# Tuning an antibody Fv against MazF

The target is the mRNA interferase MazF from Actinomycetes, a member of a family of RNA-cleaving toxins.

Target sequence: MRGDVYRLRAPKATQGHEQRGPRYAVVVQTDRFALSTLLVAPTSTSVTPTVFRPRISLNGTTTYVLVEQTTAVNADTRLGDFAGRLEPGELTDVDAALRLVLDLR

Starting Fv: VH: QVQLQQSGPRLVRPSQTLSLTCAISGDSISRRRVFWSWIRQSPSRGLEWLGRTLRFGSFWNYYAVSVKSRITVNPDTSRNQFTLQLNSVTPEDTALYYCARHGEGGGSEGTLMYWGQGTLVTVSS VL: QSALTQPASVSGSPGQSITISCTGTSSDVRRLDFVSWYQQHPDKAPKVLLYDVSKRPSGVSSRFSGSKSGNTASLTISGLQAEDQADYHCSSEVSLTRFVFGGGTKLTVL

The two are predicted to dock like this:
């Protein structure tokens, strides 16, 4: 469902590199499709804040949605546990940011 | 440096359109990824952001909910300026109006870095 | 209209330090993204003092400092001077369509 947040699993190629805390993905795709891939926007706590990277709260932690890095992932292999759902205002901010970065009116 | 010079009528009758111009020197309205805003100030409401325009590909406009039905912000690349139009004004629209440019990078995008001189607009019959 | 709450007035004597608060009053404003502070002398346009909570533009005295804790941002003026007597405003950029100011604080230097 759009606005659902899941833990985002790292690709296996990160072995031997320092990992910074848990990463998450916000579902931005309509739930009208039942396919193996899902469009998600990753989150990060360690990026430069901008108006097109909406700020959200997850379990008391402030993080930013990187809408410019929206990508298709295999849900079964890349998405972990359900981490929460965006508040309506947060989802509205994500939608506005997506429209801006994708040049959609 | 960047300078914003405001102009426009200072007296507007109720139900008419308030129209103000912000002329830009030392920068360009076409500068990409920089916001240009209109703000107003009154004794009863203090500072109030009205809306802004942004060039990010084409021009984008964003308006405060309180005035969204009545406001238009128009960039003009040929004259290097941007205008405010506020329709159907009432005496409650009497205020000191400012144009401003937001910052560019470094976390300053959410900050009104350069301000025009201000234009006091009175709405009365 | 004031999604950000500031004290209406504060005062101090020359040489003292004072602090002006700016508190988010709703859930979507409590994040206090892009908090900025402006100084406004009578009959003048506001002038930016701080952006992004604590960053100073070139030319702004180090006597001005900023911080944020929880839903409150603070402006601190150390070594208070007579010319610091002015109105002080905070702002936060909440979203592309939402940019909010505090109600303003009149600082009197006694």
């Amino acid at each position: 469902m759009r606005g659902d947040v899941y833990r985002l699993r790292a690709p296996k190629a990160t072995q031997g590199h320092e990992q910074r805390g848990p990463r998450y993905a916000v579902v931005v795709q309509t739930d009208r499709f039942a396919l193996s891939t899902l469009l998600v926007a990753p989150t990060s706590t360690s990026v430069t804040p901008t108006v097109f990277r909406p700020r959200i709260s997850l379990n008391g932690t402030t993080t930013y949605v990187l809408v410019e890095q929206t990508t298709a992932v295999n849900a079964d292999t890349r998405l972990g546990d359900f981490a929460g759902r965006l508040e309506p205002g947060e989802l509205t901010d994500v939608d506005a940011a997506l429209r801006l970065v994708l040049d959609l009116r | 440096q960047v300078q914003l010079q405001q102009s426009g009528p200072r007296l507007v009758r109720p139900s008419q359109t308030l129209s103000l111009t912000c002329a830009i020197s030392g920068d360009s309205i076409s500068r990409r990824r920089v916001f240009w805003s209109w703000i107003r100030q009154s004794p009863s409401r203090g500072l109030e952001w009205l809306g802004r325009t942004l060039r990010f590909g084409s021009f984008w406009n964003y308006y405060a909910v309180s005035v969204k039905s009545r406001i238009t912000v128009n960039p003009d690349t040929s004259r290097n300026q941007f205008t405010l139009q506020l329709n159907s004004v009432t005496p409650e629209d009497t205020a000191l109006y400012y144009c401003a440019r937001h910052g560019e990078g470094g976390g300053s995008e959410g900050t009104l870095m350069y301000w025009g001189q201000g234009t006091l607009v009175t709405v009365s019959s | 209209q004031s999604a950000l709450t500031q004290p209406a007035s504060v005062s101090g004597s020359p040489g003292q330090s004072i602090t002006i608060s700016c508190t988010g009053t709703s859930s979507d404003v409590r994040r206090l993204d892009f908090v900025s502070w402006y100084q406004q002398h009578p009959d003048k346009a506001p002038k930016v003092l701080l952006y992004d909570v604590s960053k100073r533009p070139s030319g702004v005295s180090s006597r001005f400092s900023g911080s944020k804790s929880g839903n409150t941002a603070s402006l601190t003026i150390s070594g208070l001077q007579a010319e610091d007597q002015a109105d002080y405003h905070c702002s936060s950029e909440v979203s592309l369509t939402r940019f909010v100011f505090g109600g303003g604080t009149k600082l009197t230097v006694l």

The site on the target spans a loop at P49–F52, strand residues including R55, and a helix leading to the C-terminal R105. Initially, heavy CDR-H2 covers target R99–R105, heavy F35 and light L96 meet target V51, and light D33 pairs with target R55.

Numbering is sequential along each chain. All structures and binding effects here are inferred by computation, not observed in experiments.

## Heavy L54->W and light S95->K

Do these substitutions leave binding unchanged? No, predicted binding goes down. Heavy L54 in CDR-H2 rests against target L100, while light S95 in CDR-L3 grazes target D93. The variant cannot be placed reliably, so contacts offer no explanation.

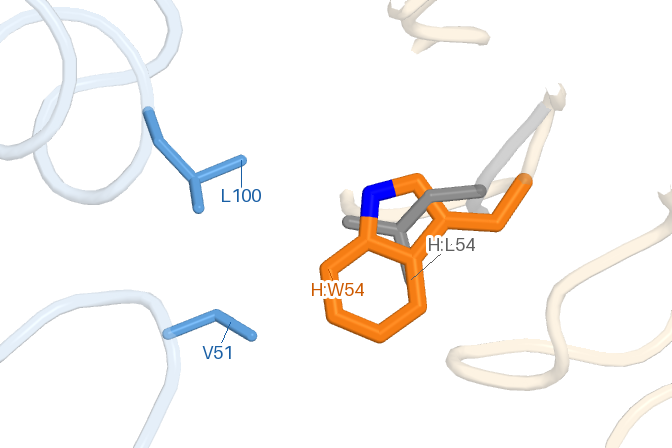
Heavy L54->W is shown with the old side chain gray, the new one orange, and target V51 and L100 blue. The close-ups each come from a single predicted structure, whose polar contacts are dashed; a bond that most other predictions lack is treated as absent in the text.

## Light F34->M

Should light F34->M be considered a gain-of-binding variant? Yes, it is predicted to gain binding, and it becomes the working design. In CDR-L1, phenylalanine touches target P49 and T50; methionine keeps only P49. The Fv shifts, bringing light R31 against target T62 and letting light D33 hydrogen-bond to target Y64. A flexible side chain may let the loop settle better than a rigid ring does.

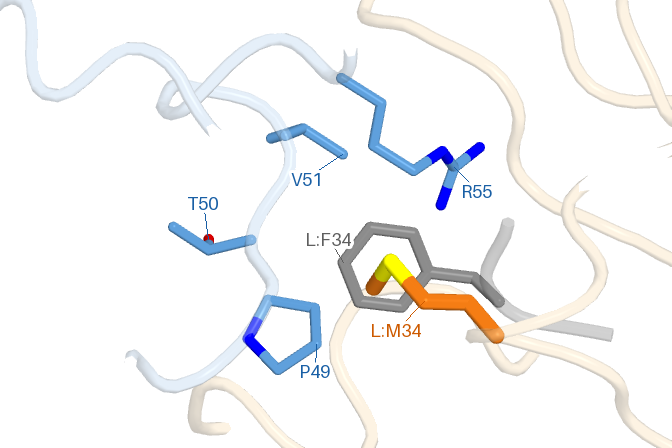
Light F34->M appears with target P49, T50, V51 and R55.

## Heavy F56->I and F59->Q

Will this CDR-H2 pair let the binder engage MazF more strongly? No, less strongly in the model. Heavy F56 covers target L100 and V101, whereas isoleucine only brushes L100 and D103, perhaps lacking the ring's reach. Heavy 59 also loses its backbone hydrogen bond to target R105, so either substitution could be responsible.

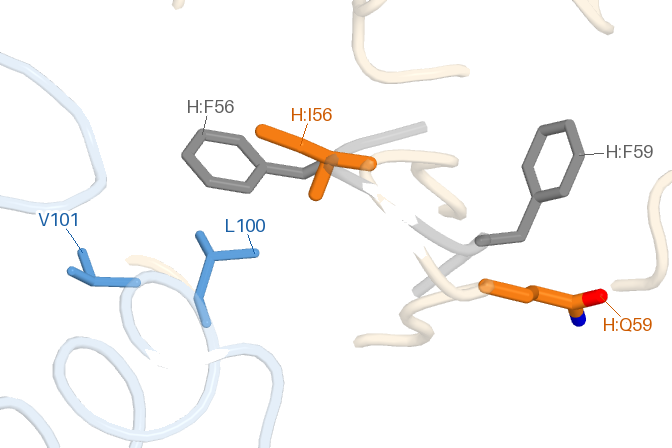
Heavy F56->I and F59->Q appear with target L100 and V101.

## Heavy W60->L and light R31->N

How do these substitutions affect recognition of the target? Predicted recognition suffers. Heavy W60 spreads across target R99, L100 and D103–R105; leucine reaches only L100 and R105. Light N31 removes a positive charge near target R55 and hydrogen-bonds to R55 and T62. The Fv shifts and gains contacts elsewhere, but light E93 and V94 lose backbone hydrogen bonds to target R55. The losses apparently outweigh the gains.

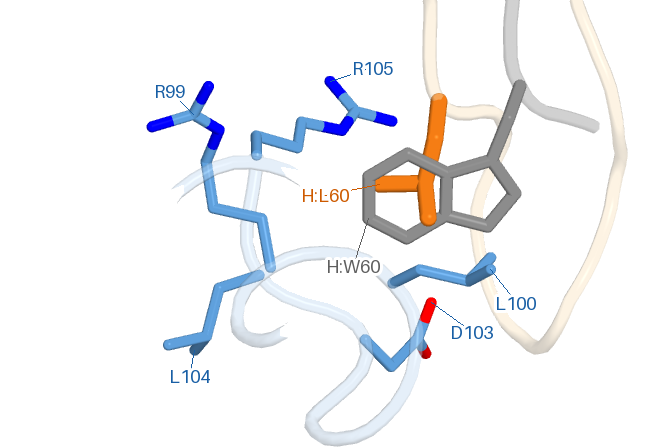
Heavy W60->L appears with target R99, L100 and D103–R105.

## Heavy G105->S and light R31->S

How does this variant compare with the working design? It is predicted to outperform it, and both substitutions are kept. Light S31 gives up arginine's packing against target R55 and T62, but probably relieves repulsion from R55. In CDR-H3, heavy G105 has no stable contact, while serine skims target T50 and F52. Nearby, heavy E109 gains contact with target T50 and a hydrogen bond to the V51 backbone. Neither substitution can be credited alone.

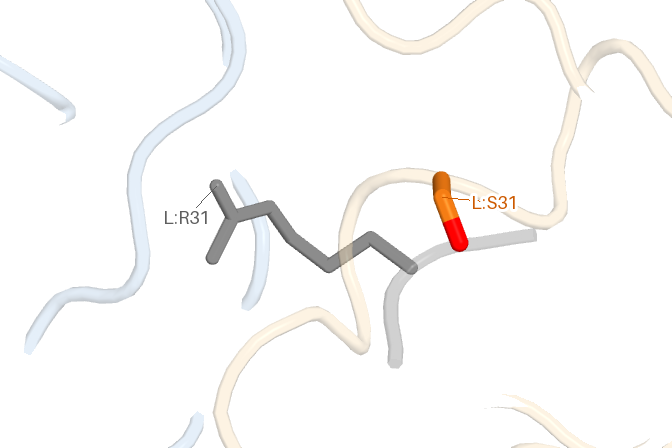
Light R31->S is shown with the old binder overlaid on the new pose.

## Light R30->I and D33->R

Does this CDR-L1 pair leave binding unchanged? No, computed binding falls. Light I30 loses arginine's salt bridge to target D93. Light R33 loses aspartate's salt bridge to target R55 and hydrogen bond to Y64, and its positive charge may be unwelcome beside R55.

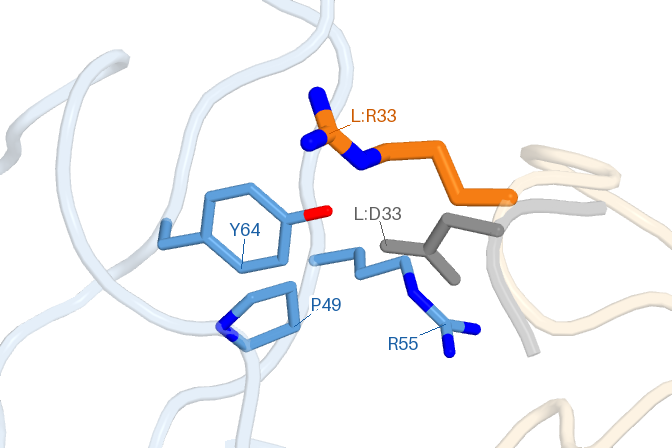
Light D33->R appears with target P49, R55 and Y64.

## Light D33->L

Is light D33->L a gain-of-binding variant? No, it is predicted to lose binding. Leucine still lies against target R55, but can neither pair with its charge nor hydrogen-bond to Y64. Heavy E109 also loses its bond to the target V51 backbone. Aspartate's polar contacts seem to offer something leucine cannot replace.

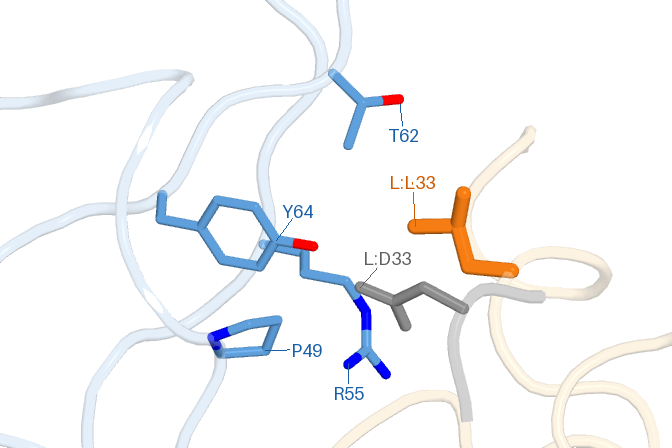
Light D33->L appears with target P49, R55, T62 and Y64.

## Light V29->L and R30->D

Will these substitutions make the binder engage more strongly? No, weaker engagement is expected. Neither residue at light 29 holds a stable target contact. Reversing the charge at light 30 removes the salt bridge to target D93 and most contact with R55, and light V94 loses its backbone bond to target R55. Aspartate may be repelled by target D93, though light L29 could also disturb the loop.

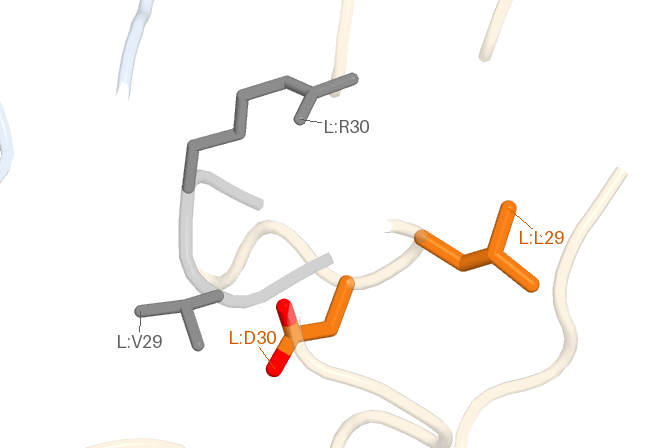
Light V29->L and R30->D are shown with the old binder overlaid on the new pose.

## Heavy S58->W and light S95->W

What do two tryptophans do to recognition? Modelled recognition suffers badly. Heavy S58 hydrogen-bonds to target R105, and light S95 to target D93. Packing replaces both bonds: heavy W58 meets target D103 and R105, and light W95 meets target R53, P54 and D93. Heavy E109 also stops packing against target T50. Bulk seems a poor trade for hydrogen bonding at one or both positions.

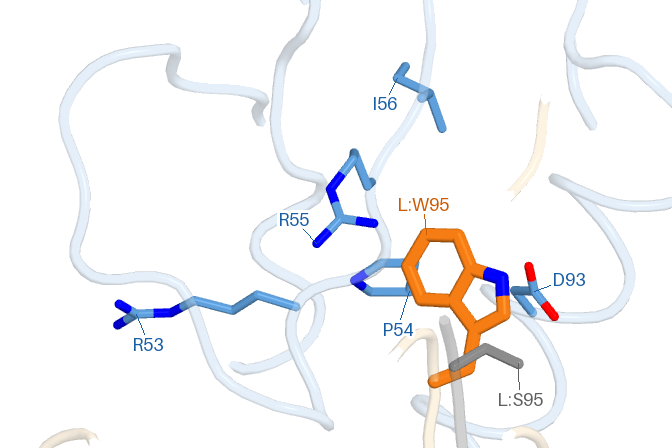
Light S95->W appears with target R53–I56 and D93.

## Heavy F35->Y and E109->S

How does this pair measure up to the working design? It is predicted to underperform by a wide margin. Heavy F35 in CDR-H1 touches target V51, and heavy E109 hydrogen-bonds to target T50 and the V51 backbone. Serine may be too short for those bonds, but without a reliable model of the complex the cause stays open.

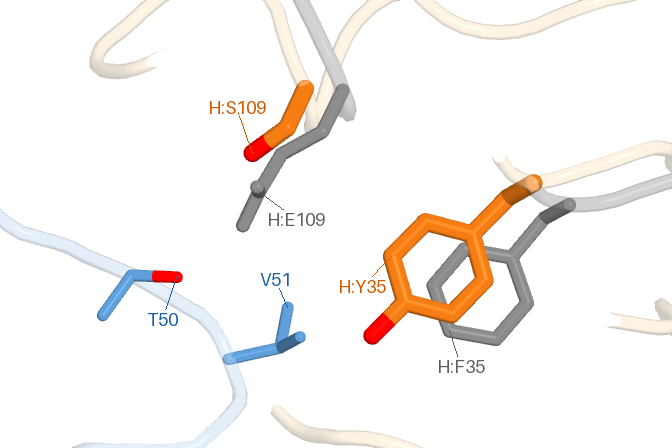
Heavy F35->Y and E109->S appear with target T50 and V51.

## Heavy F59->P and S105->G

Is binding unchanged by these substitutions? No, predicted binding drops sharply. Heavy P59 makes a backbone hydrogen bond to target R105, which phenylalanine by now only grazes. Restoring glycine at heavy 105 removes faint contacts with target T50 and F52, and heavy E109 lets go of target T50 and V51. Glycine may loosen CDR-H3, although proline's effect is not isolated.

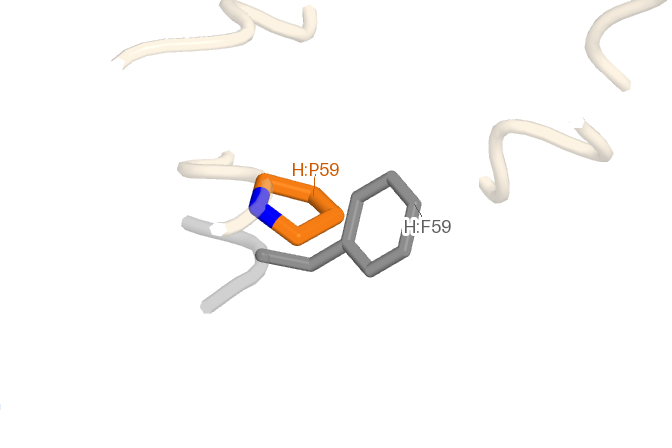
Heavy F59->P is shown in close-up.

## Heavy L54->W and light D33->Y

Should this count as a gain-of-binding variant? No, the predicted effect is about neutral, and the working design stays. Heavy W54 keeps target L100 and adds V51. Light Y33 lies against target R55 but loses the salt bridge and the bond to Y64, while heavy E109 loses its hold on target T50 and V51. Aromatic packing may compensate, so those polar contacts are not always essential.

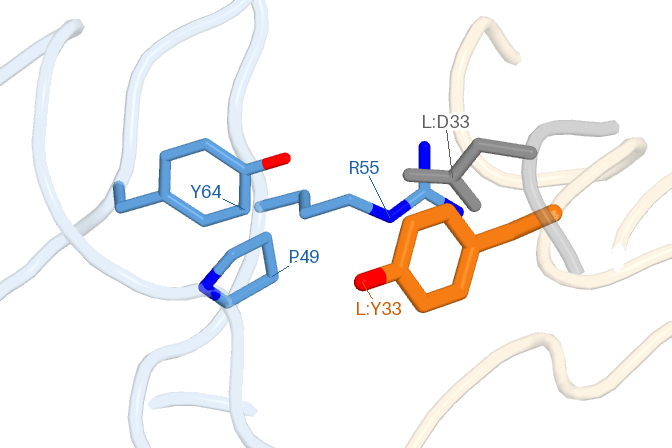
Light D33->Y appears with target P49, R55 and Y64, the old binder overlaid on the new pose.

## Light R30->L

Will light R30->L strengthen engagement? No, the binder is expected to engage about as strongly, and arginine stays. Leucine gives up both the packing against target R55 and the salt bridge to D93. That bridge therefore seems to add little, suggesting that the earlier losses involving light 30 arose from the residue introduced or its companion substitution.

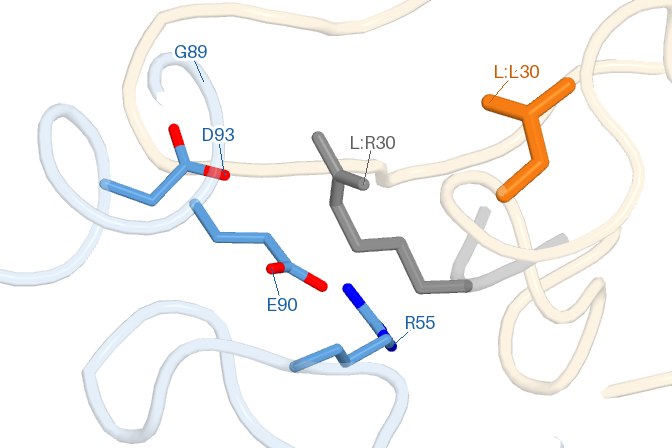
Light R30->L appears with target R55, G89, E90 and D93.

## Heavy F35->M and G57->N

How does recognition respond to this pair? Predicted recognition improves, and both substitutions join the working design. Heavy M35 keeps the contact with target V51, and heavy N57 brushes target D103 where glycine had no stable contact. Elsewhere, heavy F56 gains packing against target V101, heavy S58 a hydrogen bond to target D103, and light D33 packing against target Y64. The benefit may be indirect and could come from either substitution.

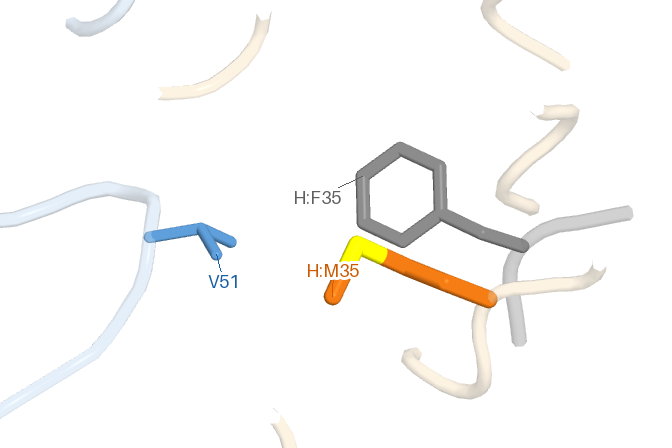
Heavy F35->M appears with target V51.

## Light L96->Y

How does light L96->Y fare against the working design? It is predicted to fall far short. In CDR-L3, leucine sits among target V51, A96 and L100. Tyrosine keeps these and adds A97, and heavy W60 gains a hydrogen bond to target D103. However, light D33 loses its salt bridge to target R55 and its packing against Y64. The larger ring may fit this hydrophobic patch only by disturbing other contacts.

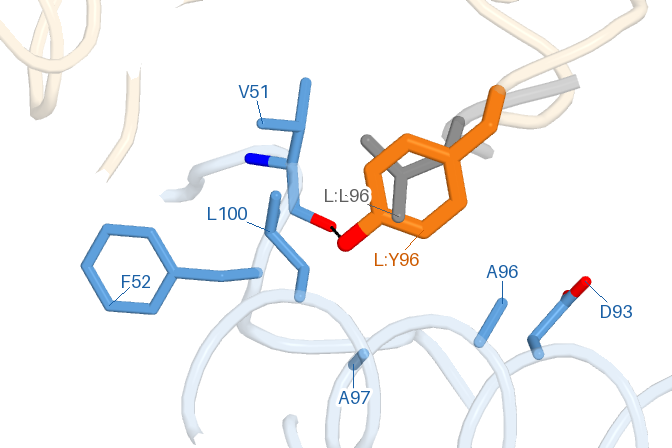
Light L96->Y appears with target V51, F52, D93, A96, A97 and L100.

## Heavy F59->Q and light L96->M

Do these substitutions leave binding where it is? No, computed binding falls steeply. Heavy Q59 retains the backbone hydrogen bond to target R105, but light M96 keeps only target V51, losing A96 and L100. Together with the tyrosine result, this suggests that leucine's branched shape matters, though glutamine may share the blame.

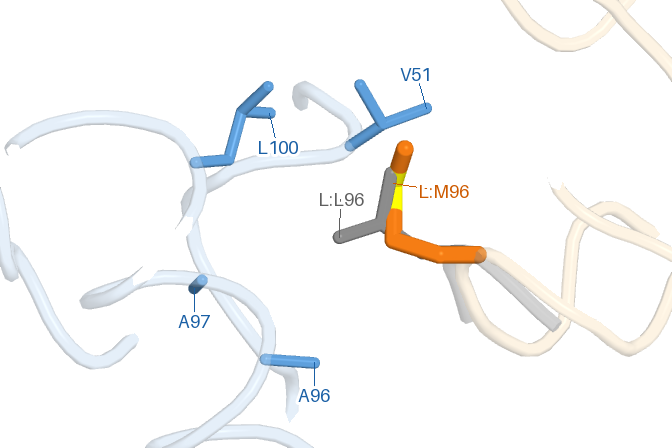
Light L96->M appears with target V51, A96, A97 and L100.

## Heavy F59->P and light S27->K

Does this variant gain binding? No, predicted binding is about the same, and neither substitution is kept. Heavy P59 preserves the backbone bond to target R105, and light 27 has no stable contact either way. Since proline is tolerated here, heavy S105->G is the likelier cause of the earlier drop, although the backgrounds differ.

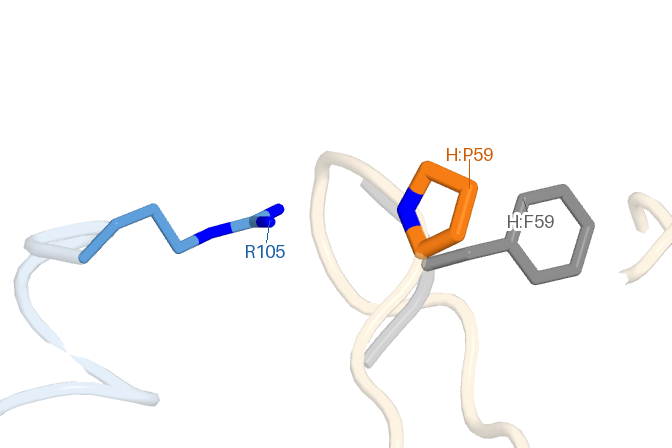
Heavy F59->P appears with target R105.

## The resulting design

The best design carries light F34->M and R31->S with heavy G105->S, F35->M and G57->N. It is predicted to bind far better than the starting Fv, with moderate confidence in the modelled interface.

Final Fv: VH: QVQLQQSGPRLVRPSQTLSLTCAISGDSISRRRVMWSWIRQSPSRGLEWLGRTLRFNSFWNYYAVSVKSRITVNPDTSRNQFTLQLNSVTPEDTALYYCARHGESGGSEGTLMYWGQGTLVTVSS VL: QSALTQPASVSGSPGQSITISCTGTSSDVRSLDMVSWYQQHPDKAPKVLLYDVSKRPSGVSSRFSGSKSGNTASLTISGLQAEDQADYHCSSEVSLTRFVFGGGTKLTVL

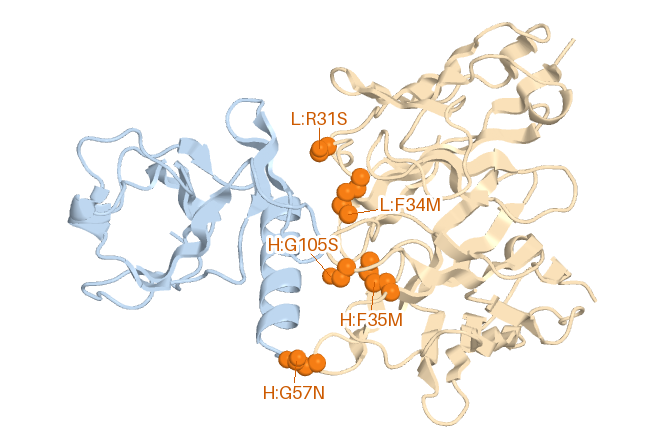
The final complex shows the target pale blue and the binder pale orange, with side chains that differ from the start as orange spheres.

## What MazF wants from a binder

The predictions favor hydrophobic cover over target V51 and L100: leucine at light 96, large aromatics at heavy 56 and 60, and methionine at heavy 35, tested only alongside heavy N57. Beside target P49, they prefer methionine to phenylalanine at light 34.

Around this core, they favor light D33 facing target R55 and Y64, heavy S58 bonding to target D103 and R105, and heavy E109 reaching target T50 and V51, apparently supported by heavy S105. Light 30 and heavy 59 tolerate some change.

The predictions advise against tyrosine at light 96 and leucine at light 33. Less certainly, because the evidence comes from paired substitutions, they disfavor methionine at light 96, glycine at heavy 105, tryptophans at heavy 58 and light 95, and positive charge at light 31 or 33 beside target R55.